# Fitting a nanobody to an FHA domain

The nanobody in this tutorial covers a surface of β-strands and adjoining loops on an FHA domain-containing protein from *Inquilinus* sp. That surface offers exposed backbone and hydrophobic side chains interspersed with charges.

Target sequence: MGDRVQSIVIGRDERCDLIISSYFASRRHAVVEKRRDRFILTDESSNGTFVVPRQSAEIYLKRESLPLIGRGTISLGAAPGGDDAHTIDYAIGPPD

Starting nanobody: EVQLVESGGGLVQAGGSLRLSCVASGINDSSKLMAWYRQPPGNERDWVATIFEDLVILADSVKGRFTVSRDNAKNTLYLQMNSLEPEDTATYYCWDNDGDIWGQGTLVTVSS

Co-folded model of the target and the binder:
């Protein structure tokens, strides 16, 4: 069985795979890694990463990892709902 | 060799819709990471959306208005833009990770 590791680097740096112009985001903020059938989000930032899975409590990651399942939001460096919070929506599978 | 060609841009009134297409040639079917960016006139390029296998990530500014999809059989990435606003005026670029390449861009102008 072939296991092919692929990842996306999220941050302010132009070398990132997903470039976010957020004031609170680090240059290299977080990484989402695909391993077989799972997406693993790992925080590498100064200010942390906030994850709010759909209909679930907020999870704060500081140099920690979390499997992404279903749908939800990710906020880079600031809690969601703040003036400068940049949230991004994640969805795995069909849109609905 | 990989090439990306965007199309579907144009002039549209606020509240309108457009669908952008990005056709990849020379890419095998295993391209797993593609994205849409946009550059408003006189501003820096901003991230809009990413598709990474079956994971879709959208910028908050376009949530609920834009949808990303792709047709692997046609090697085409789509950006469906609804409820367009003047602030969406920009050149929209397609990016593909496999070749680390960008398309030429397609201009979207949203008038009041």
């Amino acid at each position: 069985m072939g296991d092919r590791v692929q990842s996306i680097v999220i941050g302010r740096d132009e070398r990132c795979d997903l470039i976010i112009s957020s004031y609170f985001a680090s240059r290299r903020h977080a990484v989402v890694e695909k391993r077989r059938d799972r997406f693993i989000l790992t925080d590498e930032s100064s200010n942390g990463t906030f994850v709010v899975p759909r209909q679930s409590a907020e999870i704060y990651l500081k140099r920690e990892s979390l499997p992404l399942i279903g749908r939800g939001t990710i906020s880079l460096g600031a809690a969601p709902g703040g003036d400068d919070a940049h949230t991004i929506d994640y969805a795995i599978g069909p849109p609905d | 060799e990989v090439q990306l060609v965007e199309s579907g841009g144009g002039l549209v009134q606020a509240g309108g819709s457009l669908r952008l297409s990005c056709v990849a040639s020379g890419i095998n079917d295993s391209s797993k990471l593609m994205a849409w960016y946009r550059q408003p006139p006189g501003n820096e390029r901003d991230w809009v959306a990413t598709i990474f296998e079956d994971l879709v990530i959208l910028a908050d500014s376009v949530k609920g208005r834009f949808t990303v999809s792709r047709d692997n059989a046609k090697n085409t990435l789509y950006l469906q833009m609804n409820s367009l606003e003047p602030e969406d005026t920009a050149t929209y670029y397609c990016w593909d990770n496999d070749g680390d390449i960008w398309g030429q861009g397609t201009l979207v102008t949203v008038s009041s």

All structures and outcomes here come from computational prediction, not measurement. Residues are numbered sequentially along each chain, not by an antibody scheme.

At the start, the binder's second complementarity-determining region (CDR2) and neighbouring framework pair with the target's backbone between Thr87 and Gly93. Each trial alters the running best, initially this design.

## 1. Phe52Ile and Asp54Glu

What happens when CDR2 takes Phe52Ile and Asp54Glu together? Predicted affinity falls steeply. Phe52 rests against target Gln6, Ser7, Ile8, Lys34 and Phe39, while Asp54 makes a backbone hydrogen bond to target Gly93. The variant cannot be placed reliably, and neither substitution can be blamed alone.

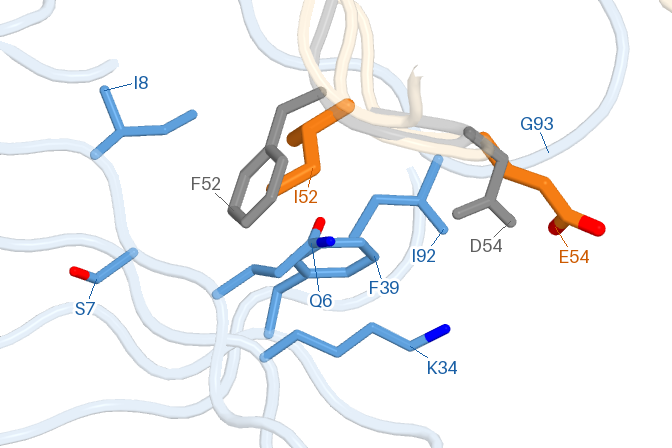
Phe52Ile and Asp54Glu near target Ile8, Phe39 and Gly93, with old side chains gray, new ones orange and target residues blue. The close-ups each come from a single predicted structure, whose polar contacts are dashed; the text follows the consensus of the predictions, so the two can differ.

## 2. Asp54Ser

Does Asp54Ser alone matter? The prediction hardly moves, and Asp54 stays. Serine keeps the bond to target Gly93, which uses backbone atoms and so presumably needs no acidic side chain.

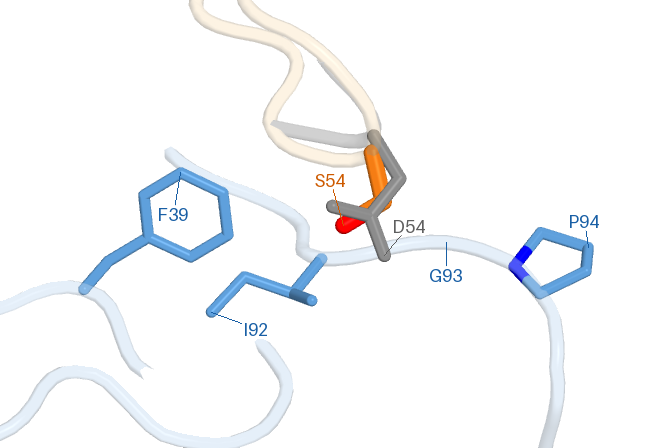
Asp54Ser beside target Ile92 and Gly93.

## 3. Leu33Trp

How does CDR1 respond to Leu33Trp? The variant scores below the running best. Leucine lies against target Ile8 and Asp17, whereas tryptophan yields no dependable arrangement. Its double ring may be too bulky here.

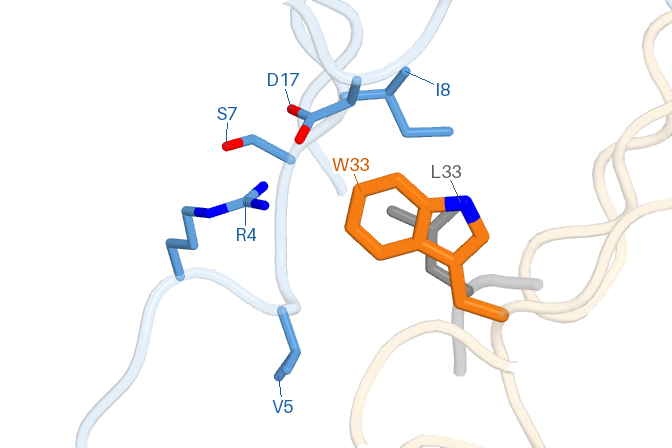
Leu33Trp near target Ile8 and Asp17.

## 4. Trp95Phe

What does Trp95Phe do in CDR3? Computed binding holds about level, and Trp95 stays. The smaller ring loses steady contact with target Asp17, suggesting that this contact contributes little.

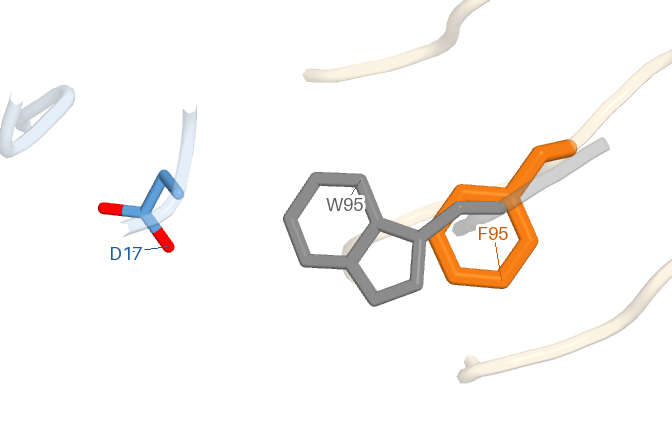
Trp95Phe beside target Asp17.

## 5. Leu33Ile

What if Leu33Ile moves a side-chain branch closer to the backbone? Predicted affinity rises sharply, making this the running best. Isoleucine keeps target Ile8 but leaves target Asp17, which gains a hydrogen bond from binder Asn97. Binder Lys32 also no longer sits near the similarly charged target Arg4. The benefit may therefore come from how the surrounding loops settle.

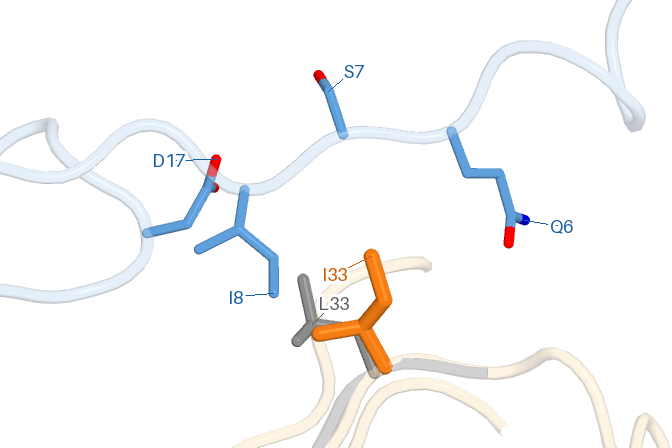
Leu33Ile with target Ile8 and Asp17.

## 6. Phe52Ile and Glu53Thr

How does Phe52Ile fare alongside Glu53Thr? The pair comes out far behind in the prediction. It removes both the aromatic ring and the acid that forms a salt bridge with target Lys34. No trustworthy complex emerges to show which loss matters more.

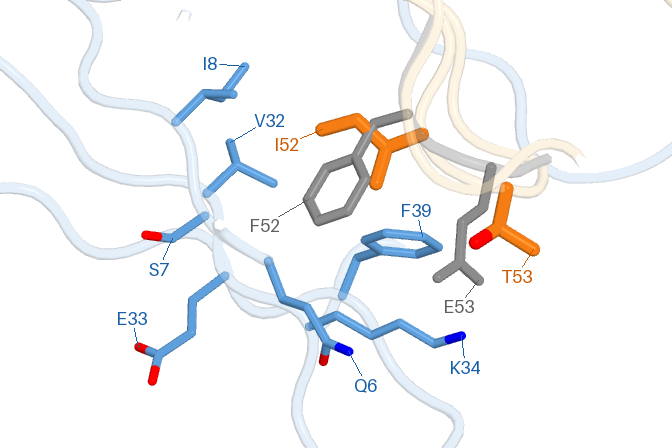
Phe52Ile and Glu53Thr near target Ile8, Lys34 and Phe39.

## 7. Glu53Ser

And Glu53Ser by itself? Computed binding goes down. Serine touches target Lys34 but cannot pair with its charge. That loss plausibly outweighs a new contact between binder Phe52 and target Val32.

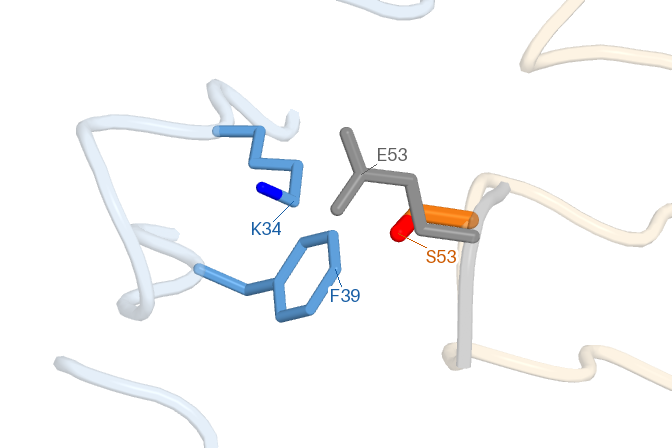
Glu53Ser beside target Lys34 and Phe39.

## 8. Glu53Trp and Asn97Leu

What comes of two hydrophobic substitutions, Glu53Trp in CDR2 and Asn97Leu in CDR3? The design scores far below the running best. Trp53 trades the salt bridge for packing against target Lys34 and Phe39. Leu97 loses the hydrogen bond to target Asp17 and merely grazes it, while binder Tyr37 and Trp95 also lose their hold there. The added packing seems a poor exchange for these interactions.

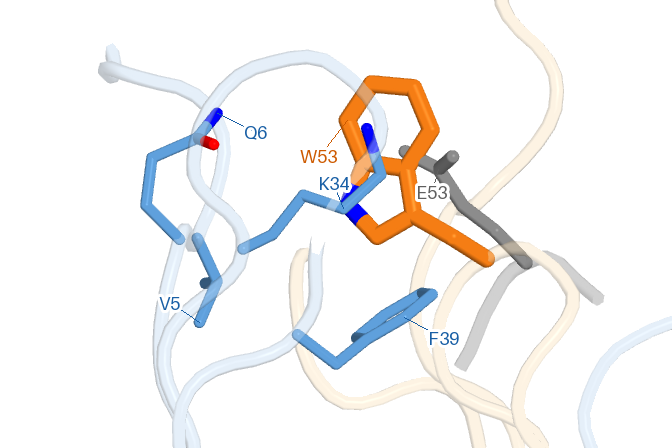
Glu53Trp with target Lys34 and Phe39.

## 9. Glu53Leu and Asp98Asn

What if Glu53Leu and Asp98Asn remove two negative charges? Predicted affinity falls a long way. Leu53 meets target Lys34 and Phe39 without a salt bridge, and hydrogen bonds disappear between binder Tyr37 and target Asp17 and between binder Asp60 and target Thr87. Position 98, in CDR3, makes no lasting contact either way, though an indirect effect remains possible.

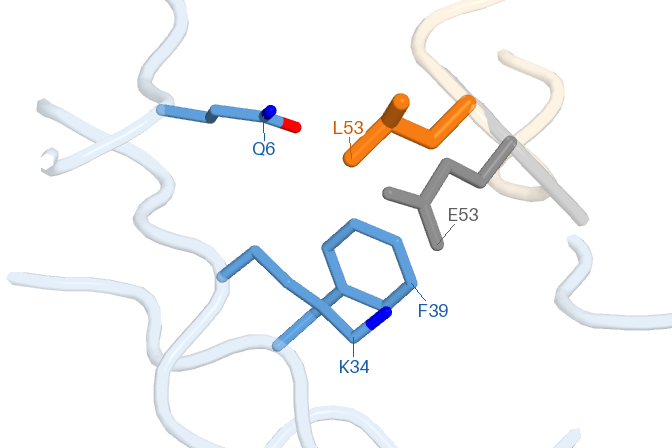
Glu53Leu near target Lys34 and Phe39.

## 10. Phe52Leu

Where does Phe52Leu, nonpolar but ringless, leave the design? It ends up far behind in the prediction. Leucine still reaches target Gln6, Ile8 and Phe39 but misses Lys34, and binder Asp60 loses its backbone bond to target Thr87. A broad, flat side chain probably covers this patch better.

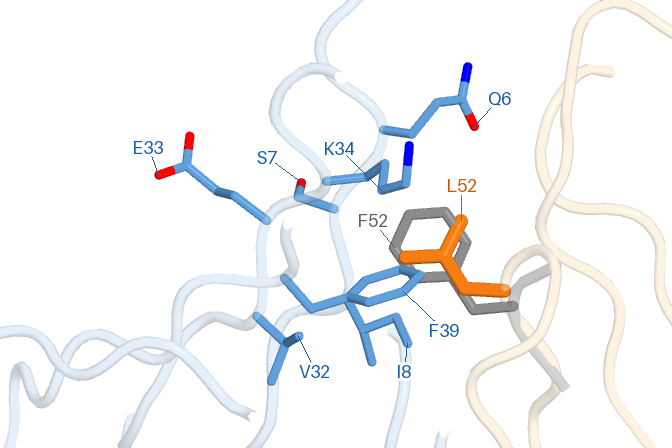
Phe52Leu among target Gln6, Ile8, Lys34 and Phe39.

## 11. Phe52His

What about a different ring, with Phe52His? Computed binding goes down sharply, and the binder's placement becomes uncertain. Histidine is smaller and more polar than phenylalanine, which may suit target Ile8 and Phe39 poorly.

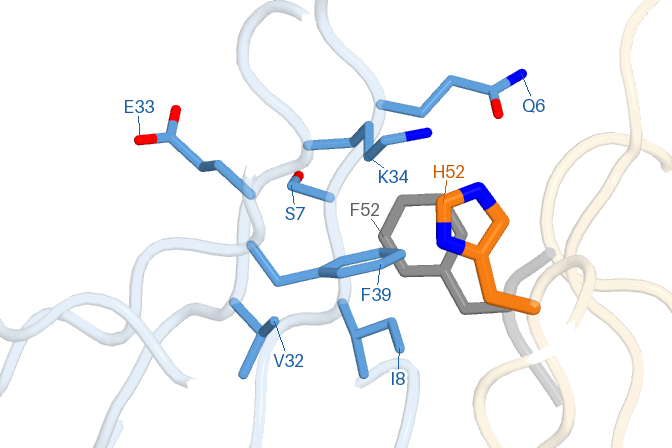
Phe52His, overlaid on the earlier design's pose, near target Ile8 and Phe39.

## 12. Ile57Lys

How does Ile57Lys play out further along CDR2? It scores far below the running best. Isoleucine nestles against target Leu18 and Ile88. The variant has no reliable pose, but burying a charge among those hydrocarbon side chains would likely be costly.

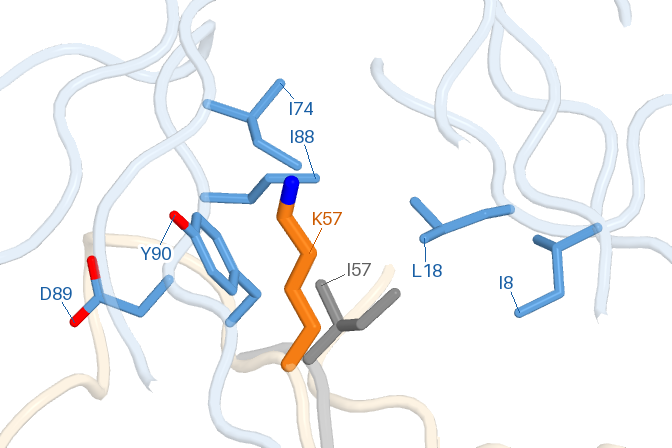
Ile57Lys, overlaid on the earlier design's pose, near target Leu18 and Ile88.

## 13. Leu55Val

What follows when Leu55Val shortens a CDR2 side chain? Predicted affinity falls heavily. Leucine contacts target Phe39 and Ile92. Valine may lack the reach, although the modelled complex is too uncertain to confirm this.

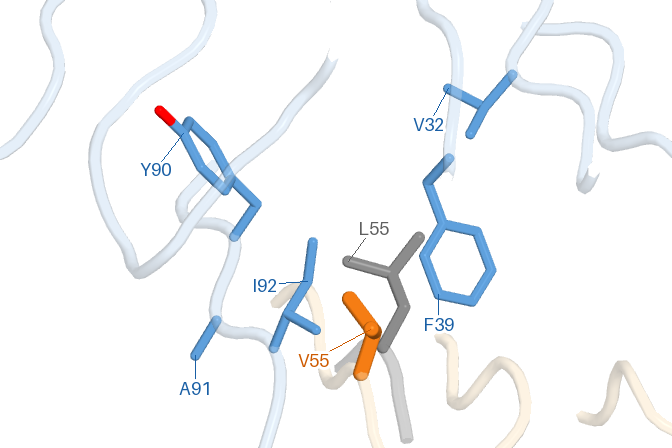
Leu55Val, overlaid on the earlier design's pose, near target Phe39 and Ile92.

## 14. Phe52Trp and Asn97Lys

What do Phe52Trp and Asn97Lys do together? They come out ahead in the prediction, and both join the running best. Tryptophan keeps phenylalanine's partners and adds target Ser7, Val32 and Glu33. Lys97 replaces the hydrogen bond to target Asp17 with a salt bridge and also bonds to the backbone of target Ser7. Wider packing and complementary charge could each help, but this trial cannot separate them.

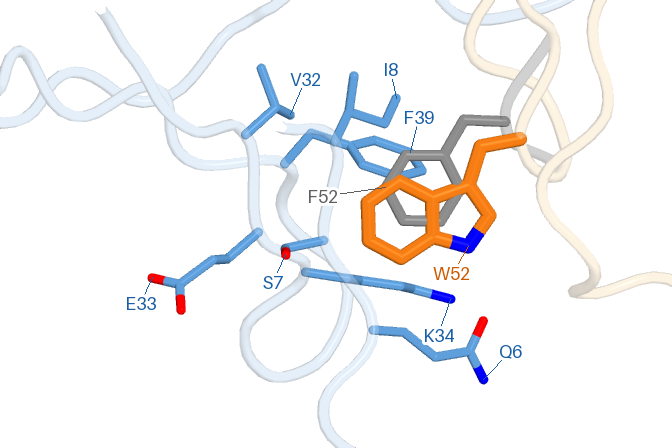
Phe52Trp among target Ser7, Ile8, Val32, Glu33 and Phe39.

## 15. Ile57Leu

Does the change of shape in Ile57Leu register? Computed binding goes up, and the substitution is carried forward. Leucine retains target Leu18 and Ile88 and also reaches Tyr90, apparently filling this hydrophobic site better. Elsewhere, binder Asp60 regains the backbone bond to target Thr87 that lapsed in the previous trial.

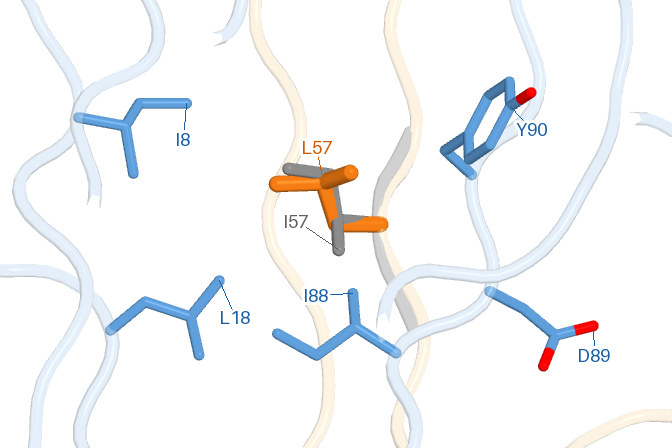
Ile57Leu with target Leu18, Ile88 and Tyr90.

## 16. Glu53Lys and Asp54Arg

What if Glu53Lys and Asp54Arg reverse two adjacent charges? The variant scores about level with the running best and is not kept. Lys53 gives up the salt bridge and puts a positive charge beside target Lys34. Arg54 preserves the backbone pairing with target Gly93, adds a hydrogen bond there and touches target Ile92 and Pro95. These gains may offset the loss, so the salt bridge appears useful but not indispensable.

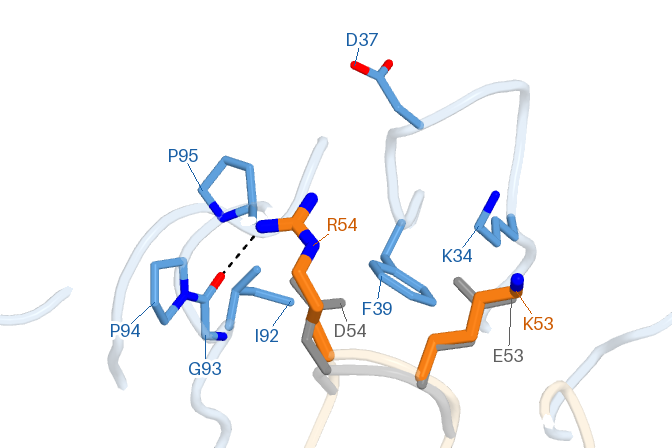
Glu53Lys and Asp54Arg near target Lys34, Ile92, Gly93 and Pro95.

## 17. Ser31Asp and Leu55Gly

How does Ser31Asp in CDR1 combine with Leu55Gly? Predicted affinity falls. Position 31 loses its backbone hydrogen bond to target Gln6, and glycine only brushes target Phe39, Ala91 and Ile92. Binder Trp52 also sheds part of its packing. New contacts from binder Asp54, including a salt bridge to target Lys34, apparently do not compensate, and either substitution could be responsible.

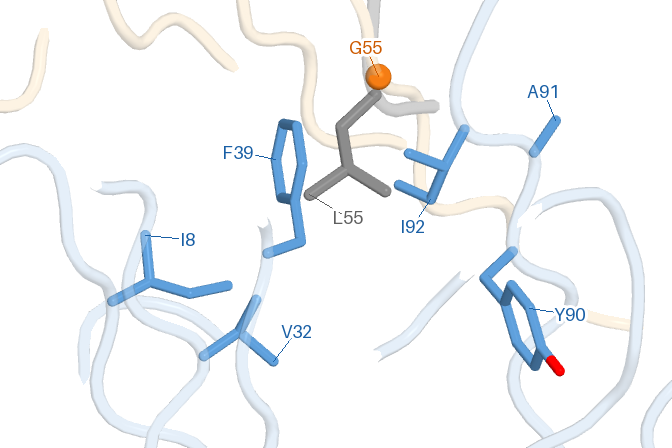
Leu55Gly near target Phe39, Ala91 and Ile92.

## What this target wants

The best design overall comes from trial 15 and carries Leu33Ile, Phe52Trp, Ile57Leu and Asn97Lys. It scores far above the start, with a confidently predicted interface.

Final sequence: EVQLVESGGGLVQAGGSLRLSCVASGINDSSKIMAWYRQPPGNERDWVATIWEDLVLLADSVKGRFTVSRDNAKNTLYLQMNSLEPEDTATYYCWDKDGDIWGQGTLVTVSS

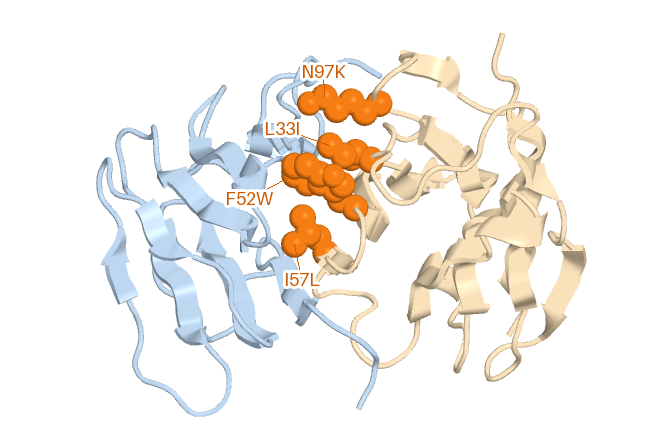
The final complex, with the target pale blue, the binder pale orange and side chains that differ from the start as orange spheres.

The predictions favor backbone pairing from binder positions 54, 56, 58 and 60, supported by closely fitted hydrophobic side chains. They prefer isoleucine at 33 against target Ile8, a large, mostly nonpolar aromatic at 52 over target Ile8 and Phe39, leucine at 55 against target Phe39 and Ile92, and leucine at 57 among target Leu18, Ile88 and Tyr90.

Around that core, they favor binder Glu53 opposite target Lys34 and, at least alongside Trp52, binder Lys97 opposite target Asp17. Binder positions 54 and 95 tolerate some change. Framework residues Tyr37, Trp47 and Lys63 also contact the target, but no trial varies them.

In these models, the things to avoid are tryptophan at 33, a smaller or more polar residue at 52, a shorter one at 55, a positive charge at 57, and losing the salt bridge at 53 without compensation.